# Fitting a nanobody to a lysine-rich face of ribosomal protein L7

A protein surface rich in lysine poses a problem with two sides. Each lysine ends in a positive charge that is content to stay in water, yet carries it on a hydrocarbon stem that can be buried. A binder has to accommodate both, along with the nonpolar side chains and exposed backbone in between. The target here is 50S ribosomal protein L7 from Lactobacillus, or possibly one domain of it, and the binder is a nanobody of 119 residues. All structures, and all reported gains, losses and neutral effects, are computational estimates rather than measurements.

Target sequence: MHNRKKIINFLGLIQRAGKIVSGTDLVVSSIKTGKVKLVIIASDLSKATRQEIEALAQKKGLPIIDEFSELEISQAIGKTRKVLAVSDLGFSKAIQKKLNEGV

Starting nanobody: QVKLQESGGGLVQPGESLTLSCAVSVRNGLIDTMGWYRQAPGKQREMVASISDGGSTKYLDSVKGRFTVSRDNTKNTVKLQMNSLKPEDTAIYYCNAKIYINSEEIDYWGQGTQVTVSS

This is the structural model for those sequences.
């Protein structure tokens, strides 16, 4: 719980810094062009869309975070979204560090 | 698991060129710096060239102007263009990648590719 709020707030910061790509189609194209460092998919995303994103991210070796619901993701960035990507290496490392601290 | 696969080494004459390539395969990792090191017989491994995720480069002084490092983040590859090769460039060249996995940043190495410059 403590780390969930911190990560959600941090996503809001990353969004304001202009380092979030959001929406399924835009995230897919951004993965293909090599701009994406980290993928975030809603825990309640449909199986078909999840499988598509996971396959693409795995082909590129990108990390995926799937612990947050669509509602949590949407609240974090202020838009209704099921799929996000982080385009900045430093922010991506920081997210993963925060997740591992909560384990 | 992480795999680094080099290619492009060989035997050339002084003044000739070679291009080394390295493909990095990783699962759930953040690739930071990529680069090339070399080791001649009886010597310590030394950094030849490195390139950050954002494209910032560093070079060993003796190769500046002759060698160019580049990377392709869509393919997770790093290349070393080696021009005006000299006998003192003879070494095993190792691909290196600094990768962040499980909250740790670790250097990973390829198996090496031989570059031999002879008269």
């Amino acid at each position: 719980m403590h780390n969930r709020k911190k990560i959600i707030n941090f996503l809001g910061l990353i969004q304001r810094a202009g380092k979030i790509v959001s929406g399924t189609d835009l995230v897919v194209s951004s993965i293909k062009t090599g701009k994406v460092k980290l993928v975030i998919i809603a825990s309640d995303l449909s199986k078909a869309t999840r499988q598509e994103i996971e396959a693409l991210a795995q082909k590129k070796g990108l990390p995926i975070i799937d612990e947050f619901s669509e509602l949590e993701i949407s609240q974090a960035i202020g838009k209704t979204r099921k799929v996000l990507a982080v385009s900045d290496l430093g922010f991506s490392k920081a997210i993963q560090k925060k997740l591992n601290e909560g384990v | 698991q992480v795999k680094l696969q080099e290619s492009g080494g060989g035997l050339v004459q002084p003044g000739e060129s070679l291009t080394l390539s390295c493909a990095v395969s990783v699962r759930n990792g953040l690739i930071d710096t990529m680069g090339w090191y070399r080791q001649a017989p009886g010597k310590q491994r030394e950094m030849v060239a490195s390139i950050s995720d954002g494209g910032s480069t560093k070079y060993l002084d003796s190769v500046k102007g002759r060698f160019t490092v580049s990377r392709d983040n869509t393919k997770n590859t790093v290349k070393l263009q080696m021009n005006s090769l000299k006998p003192e460039d003879t070494a095993i060249y190792y691909c290196n990648a600094k990768i962040y996995i499980n909250s740790e940043e670790i250097d990973y190495w390829g198996q090496g590719t031989q570059v031999t410059v002879s008269s």

Numbering runs sequentially along each chain, with no antibody scheme applied. Every replacement is in the nanobody, and each mutant is built on, and compared with, the best design so far.

At the start, Leu30 of the nanobody's CDR1 loop lies among the target's Lys37, Pro63, Leu89, Ser92 and Lys93. The nanobody's Asp32 and Glu105 form salt bridges with target Lys93, and its Asp53 forms one with target Lys37. Framework residues Thr74 and Asn76 hydrogen-bond to target Lys60.

## CDR1 and the CDR3 salt bridge

The first mutant carries N28Y in CDR1, where Asn28 only grazes the target stretch from Gly61 to Ile64. According to the model, N28Y probably lowers affinity a great deal, and it is set aside. No reliable binding arrangement emerges. The aromatic ring may be too large for this spot, or the loop may need a backbone shape that asparagine adopts more easily.

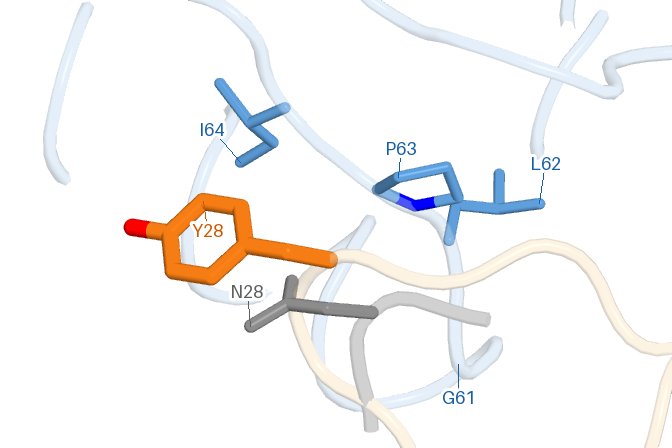
N28Y beside target Gly61, Leu62, Pro63 and Ile64, with the old side chain gray, the new one orange and target residues blue. In every panel, a dashed line is a polar contact in that particular model; the text counts only contacts that most of the models share.

G29A adds a methyl group to the next residue, a glycine in faint contact with target Gly61 and Pro63. This mutant is predicted to bind more strongly and becomes the best design so far. Ala29 forms a backbone-to-backbone hydrogen bond with target Gly61, and its neighbor Asn28 now does too. Alanine allows fewer conformations than glycine, so it may settle the loop into a shape that pairs with the target's main chain.

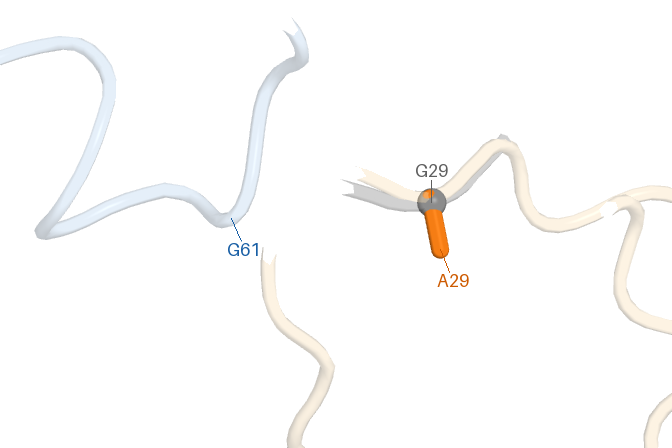
G29A beside target Gly61.

E105P puts proline in CDR3 in place of the glutamate that pairs with target Lys93. The prediction would seem to leave affinity far lower, so Glu105 stays. The model cannot place this mutant with confidence. Proline removes the charge and also restricts the backbone, and either could be responsible.

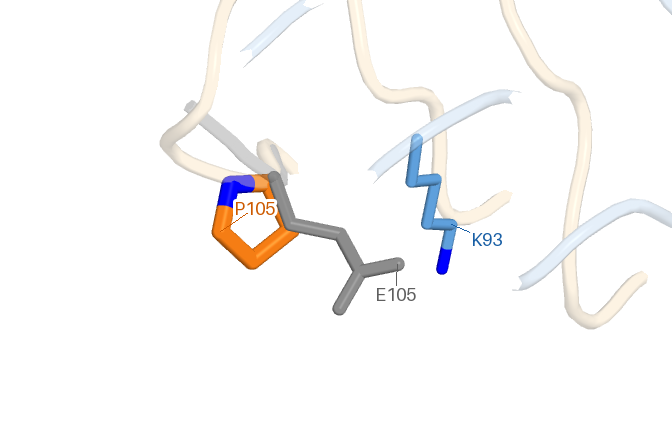
E105P, laid onto the earlier design's pose, with target Lys93.

N28K and A29L together change both residues whose backbones bond to target Gly61. Under this pair, the interface is expected to become much weaker, and neither is kept. There is no dependable structure to inspect. Longer side chains may crowd a close backbone approach, and an added lysine may be unwelcome on a positive surface, but the two effects cannot be separated.

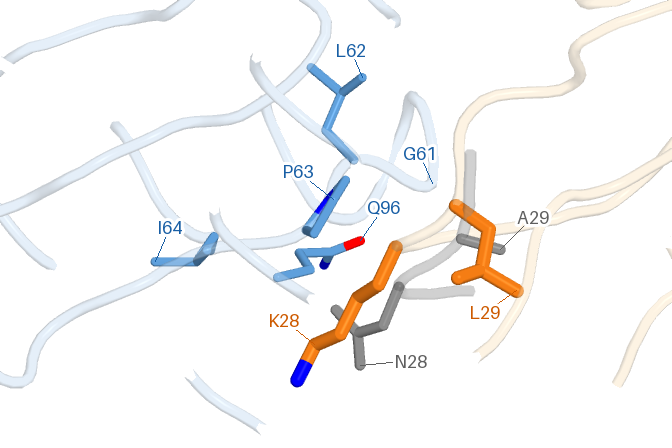
N28K and A29L, laid onto the earlier design's pose, with target Gly61 to Ile64 and Gln96.

R27S shortens a CDR1 arginine that just brushes target Gly61. For R27S, computed binding is far lower, and the arginine is retained. The mutant has no convincing docked position, which so light a contact does not explain. Arg27 may support the shape of its own loop.

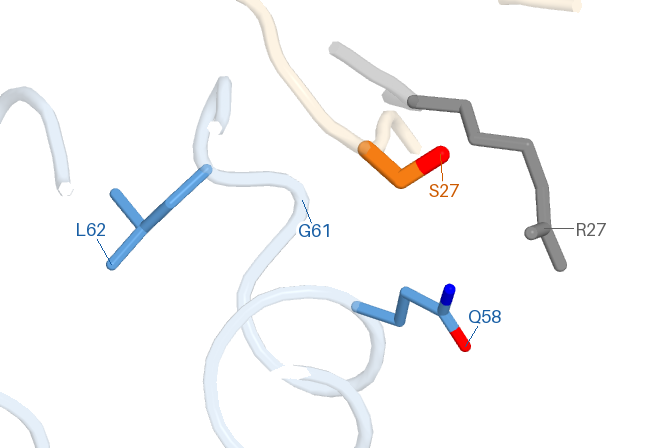
R27S, laid onto the earlier design's pose, with target Gln58, Gly61 and Leu62.

## Around target Lys93 and its neighbors

The next mutant combines V26T with Y100D. In CDR1, Val26 has only a glancing contact with target Gly61, while in CDR3, Tyr100 rests against target Lys93 and hydrogen-bonds to its backbone. The result is a large predicted loss of affinity, and both are dropped. No trustworthy complex is found. Aspartate might look attractive near lysine, but it gives up the ring that covers the lysine's stem. V26T could also contribute.

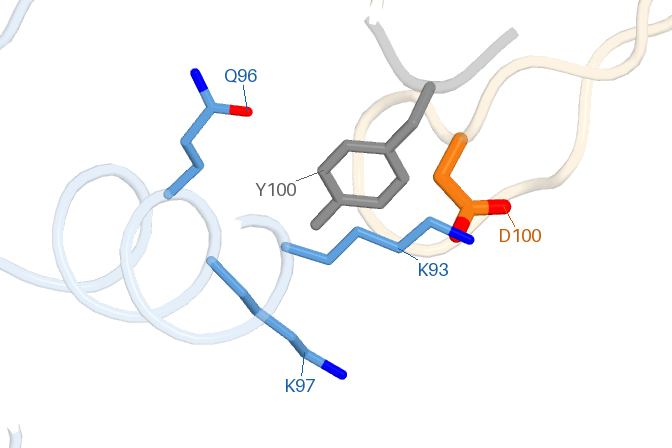
Y100D, laid onto the earlier design's pose, with target Lys93, Gln96 and Lys97.

I31M and Y100M place methionine at a CDR1 position that skims target Leu89 and at the same tyrosine beside target Lys93. In the model, this pair probably cuts affinity sharply, so it goes no further. The binding geometry is left unresolved. A flexible chain may be a poor substitute for a flat ring, although losing the branched Ile31 could matter as much.

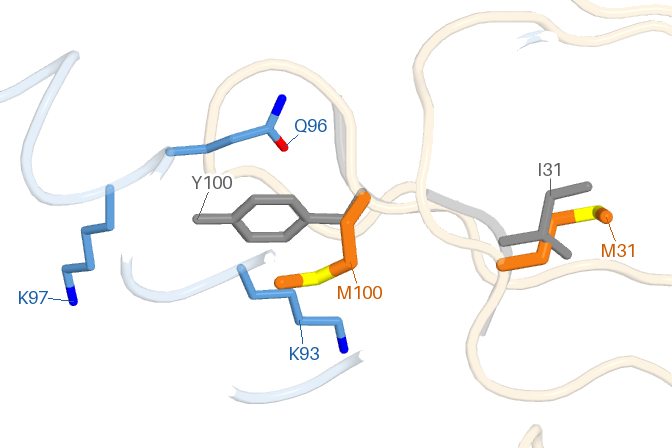
Y100M and I31M, laid onto the earlier design's pose, with target Lys93, Gln96 and Lys97.

E105D shortens the CDR3 acid paired with target Lys93 by one methylene group. The mutant is predicted to bind more strongly than the best design so far and takes its place. Asp105 keeps the salt bridge, and over in CDR1, Val26 now sits against target Gly61. The shorter acid may hold the same charge with less flexibility, or let the whole nanobody seat a little differently.

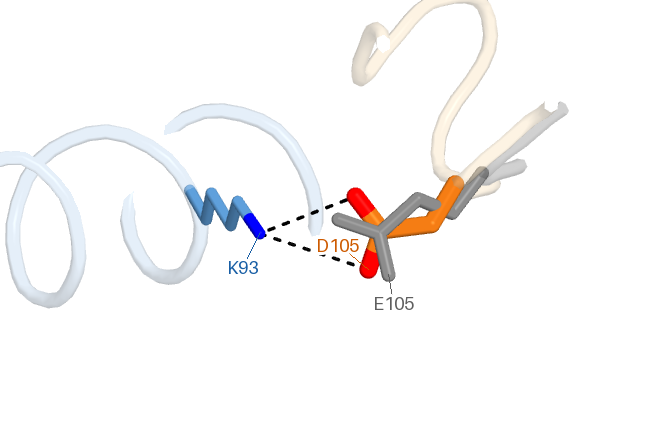
E105D with target Lys93.

N28Y returns, now with S103G. At this stage Asn28 bonds through its backbone to target Gly61 and leans on target Pro63, while Ser103 in CDR3 hydrogen-bonds to target Asn100. Predicted affinity appears to end up much lower, and the pair is discarded. The model settles on no clear complex. Since N28Y alone had a similar effect earlier, it may be sufficient here, and little can be concluded about S103G.

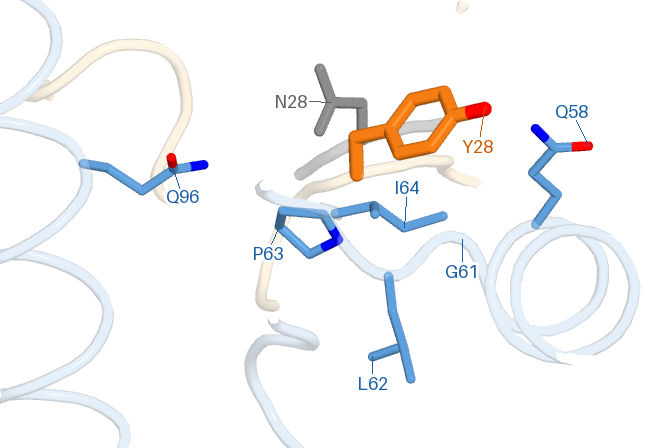
N28Y, laid onto the earlier design's pose, with target Gln58, Gly61 to Ile64 and Gln96.

L30I and Y100F are both conservative replacements. Leu30 lies among target Lys37, Pro63, Leu89, Ser92 and Lys93, and Tyr100 still covers target Lys93 and bonds to its backbone. With these two, the modelled interface becomes stronger, and both are carried forward. Ile30 gives up target Leu89 but keeps the other contacts. Phe100 loses the hydrogen bond and lies along target Lys93, Gln96 and Lys97, while framework Asn73 gains contact with target Gly34. Without its hydroxyl, the ring may be freer to cover the stems of these helix residues, though neither replacement can be credited alone.

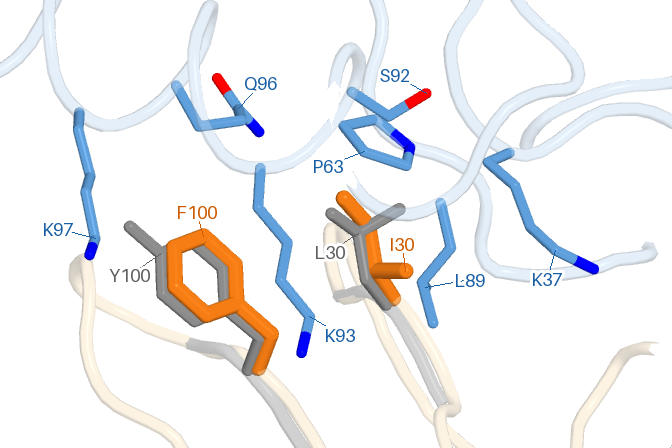
L30I and Y100F with target Lys37, Pro63, Leu89, Ser92, Lys93, Gln96 and Lys97.

D32N swaps an acid for an amide of nearly the same shape in CDR1, where Asp32 touches target Leu89 and forms a salt bridge with target Lys93. For this mutant, predicted binding is much lower, and Asp32 remains. Asn32 still touches the leucine, but the salt bridge is gone. Because the shape changes so little, the missing charge is the likeliest cause.

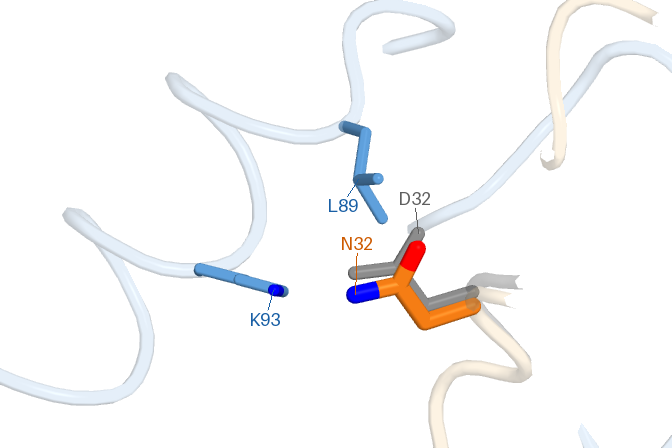
D32N with target Leu89 and Lys93.

## The CDR3 tip and the contacts across CDR1 and CDR2

S103T adds a methyl group to the serine that hydrogen-bonds to target Asn100. Predicted affinity comes out about level, and the best design so far is unchanged. Thr103 rests against target Lys97 and Asn100 without the hydrogen bond. Either the new contact offsets the loss, or the bond is worth little.

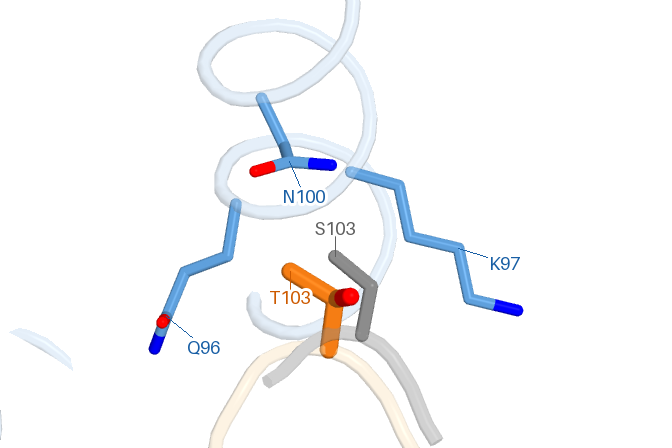
S103T with target Gln96, Lys97 and Asn100.

D32Y and S103F introduce aromatic rings in place of the acid beside target Leu89 and Lys93 and the serine bonded to target Asn100. By the model's estimate, they probably reduce affinity greatly, and neither is adopted. No credible bound structure results. Losing the charge at position 32 could account for this, as D32N suggests, so the tolerance of position 103 for a ring remains unknown.

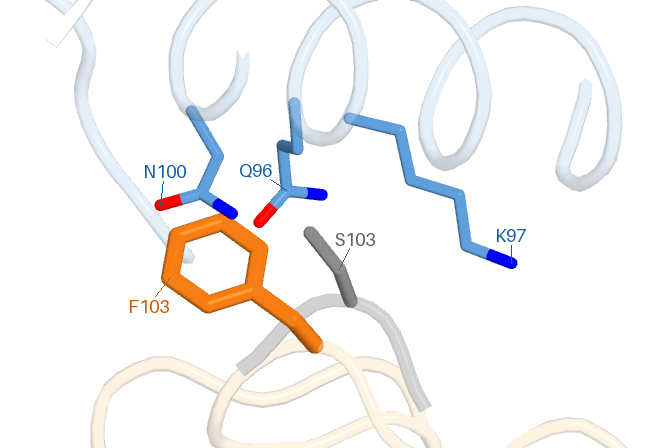
S103F with target Gln96, Lys97 and Asn100.

V26G removes the CDR1 side chain that rests on target Gly61. This mutant is computed to bind less strongly, so valine stays. Gly26 hardly reaches target Gly61, and although the nanobody's Arg27 gains contact with target Gln58, its Ile30 loses target Lys93. The change seems to spread along the loop, suggesting that valine helps position CDR1 as well as touching the target.

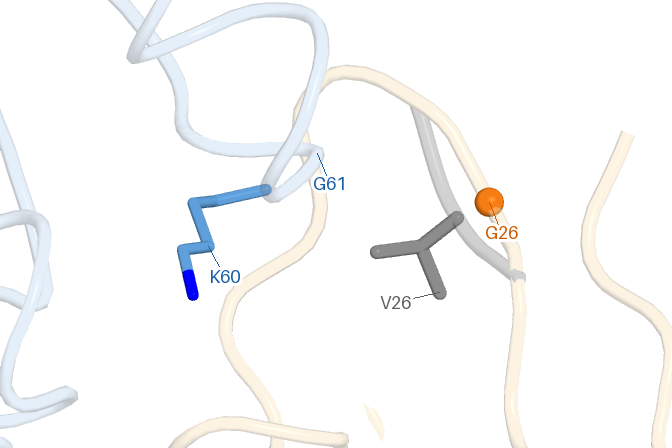
V26G with target Lys60 and Gly61.

D53T and F100Q act on opposite sides of the site. Asp53 in CDR2 contacts target Lys37 and Leu89 and forms a salt bridge with that lysine, while Phe100 lies along target Lys93, Gln96 and Lys97. It would seem that the pair leaves predicted affinity far lower, and it is not kept. The mutant's placement is uncertain. It lacks both a charge partner and a nonpolar ring, and either loss could be decisive.

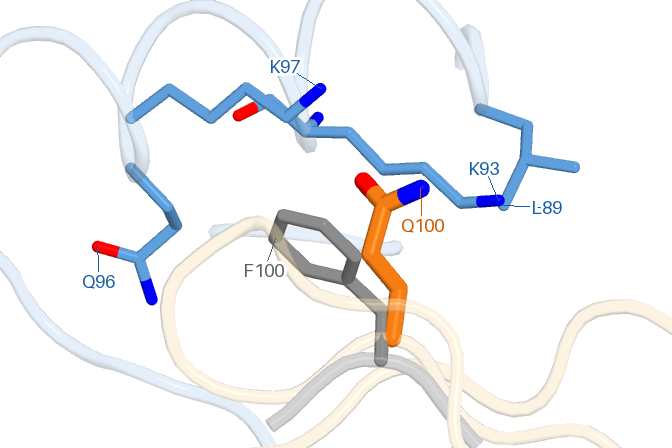
F100Q, laid onto the earlier design's pose, with target Leu89, Lys93, Gln96 and Lys97.

V26P with D53T puts proline at the contact with target Gly61 and again removes the acid facing target Lys37. Under these replacements, the interface is expected to weaken greatly, and the best design so far stands. Again no reliable complex is obtained. Sharing D53T with the previous mutant points toward the salt bridge, but that replacement is never tested alone, and proline could distort CDR1 by itself.

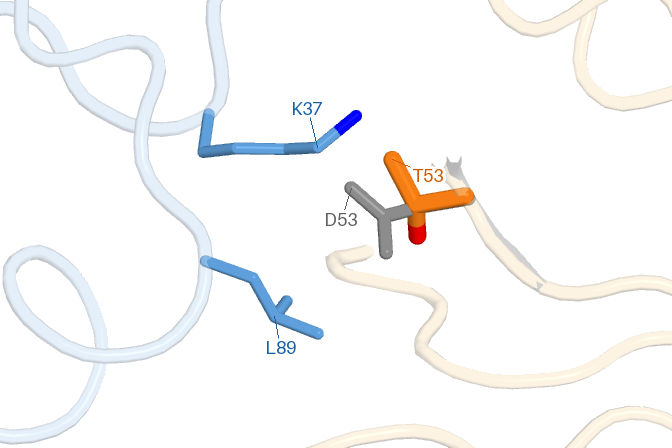
D53T, laid onto the earlier design's pose, with target Lys37 and Leu89.

## Along the target helix from Asn100 to Leu89

N102R places a long, positive side chain at a CDR3 position that only just meets target Asn100. For N102R, modelled binding is about steady, and Asn102 is retained. Arg102 makes the same marginal contact. It probably points largely into solvent, where its size and charge matter little.

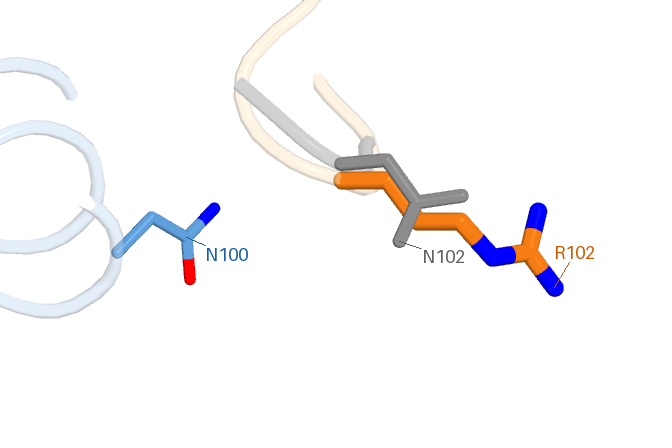
N102R with target Asn100.

S103A removes the hydroxyl that bonds to target Asn100. The prediction is near parity in affinity, so serine stays. Ala103 still touches that asparagine, and the nanobody's Lys98 comes close to the like charge of target Lys93. Taken with S103T, this suggests that the hydrogen bond is dispensable, perhaps because water serves as an equally good partner.

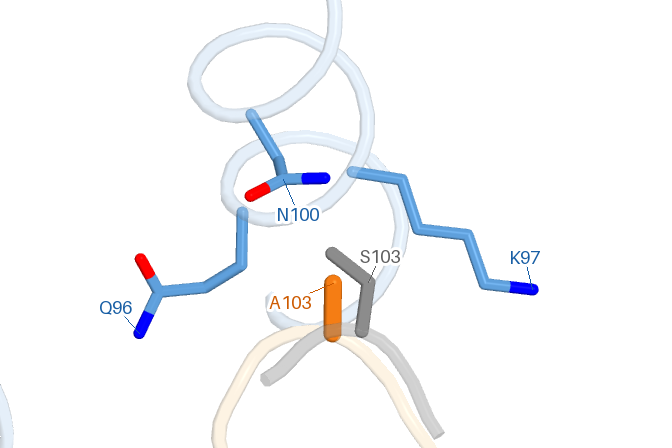
S103A with target Gln96, Lys97 and Asn100.

D32S puts a small hydroxyl side chain in place of the acid that touches target Leu89 and pairs with target Lys93. Per the model, D32S probably lowers affinity, and it is left out. Ser32 hydrogen-bonds to the lysine but no longer rests on the leucine. That bond may explain why the predicted loss is milder than with asparagine, though neither neutral residue matches aspartate.

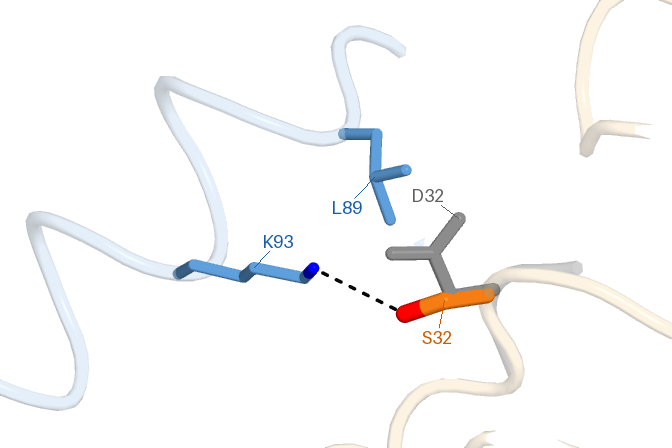
D32S with target Leu89 and Lys93.

## The interface as a whole

The best design overall carries G29A, L30I, Y100F and E105D. It is predicted to bind far more strongly than the starting nanobody, and its interface is modelled with confidence.

Final nanobody: QVKLQESGGGLVQPGESLTLSCAVSVRNAIIDTMGWYRQAPGKQREMVASISDGGSTKYLDSVKGRFTVSRDNTKNTVKLQMNSLKPEDTAIYYCNAKIFINSEDIDYWGQGTQVTVSS

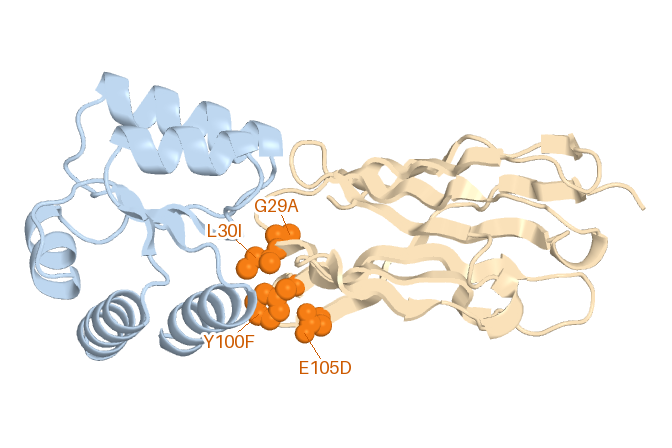
The final complex, with the target pale blue, the nanobody pale orange and the side chains that differ from the start as orange spheres.

The predictions favor a binder that answers both the charge and the stem of the target's lysines. Target Lys93 is central, paired with aspartates at nanobody positions 32 and 105 and flanked by nonpolar Ile30 and Phe100. The charge at 32 has the clearest support, and the shorter acid is preferred at 105. Isoleucine at 30 and phenylalanine at 100 are favored as a pair, with the ring reaching target Gln96 and Lys97. Asp53 is worth keeping opposite target Lys37, although the evidence comes only from double mutants.

At target Gly61, the predictions favor a close backbone fit, with valine at nanobody position 26, arginine at 27, asparagine at 28 and alanine at 29. Framework Asn73, Thr74 and Asn76 add contacts with target Gly34, Thr33 and Lys60, but their importance is untested. There is more latitude near target Asn100, where position 102 accepts arginine and position 103 accepts threonine or alanine with no clear predicted gain. The changes to avoid are neutralizing Asp32, placing proline at 105 or tyrosine at 28, and trimming Val26 or Arg27. Every mutant with a nonaromatic residue at nanobody position 100 also fares badly in the model, though always alongside a second replacement.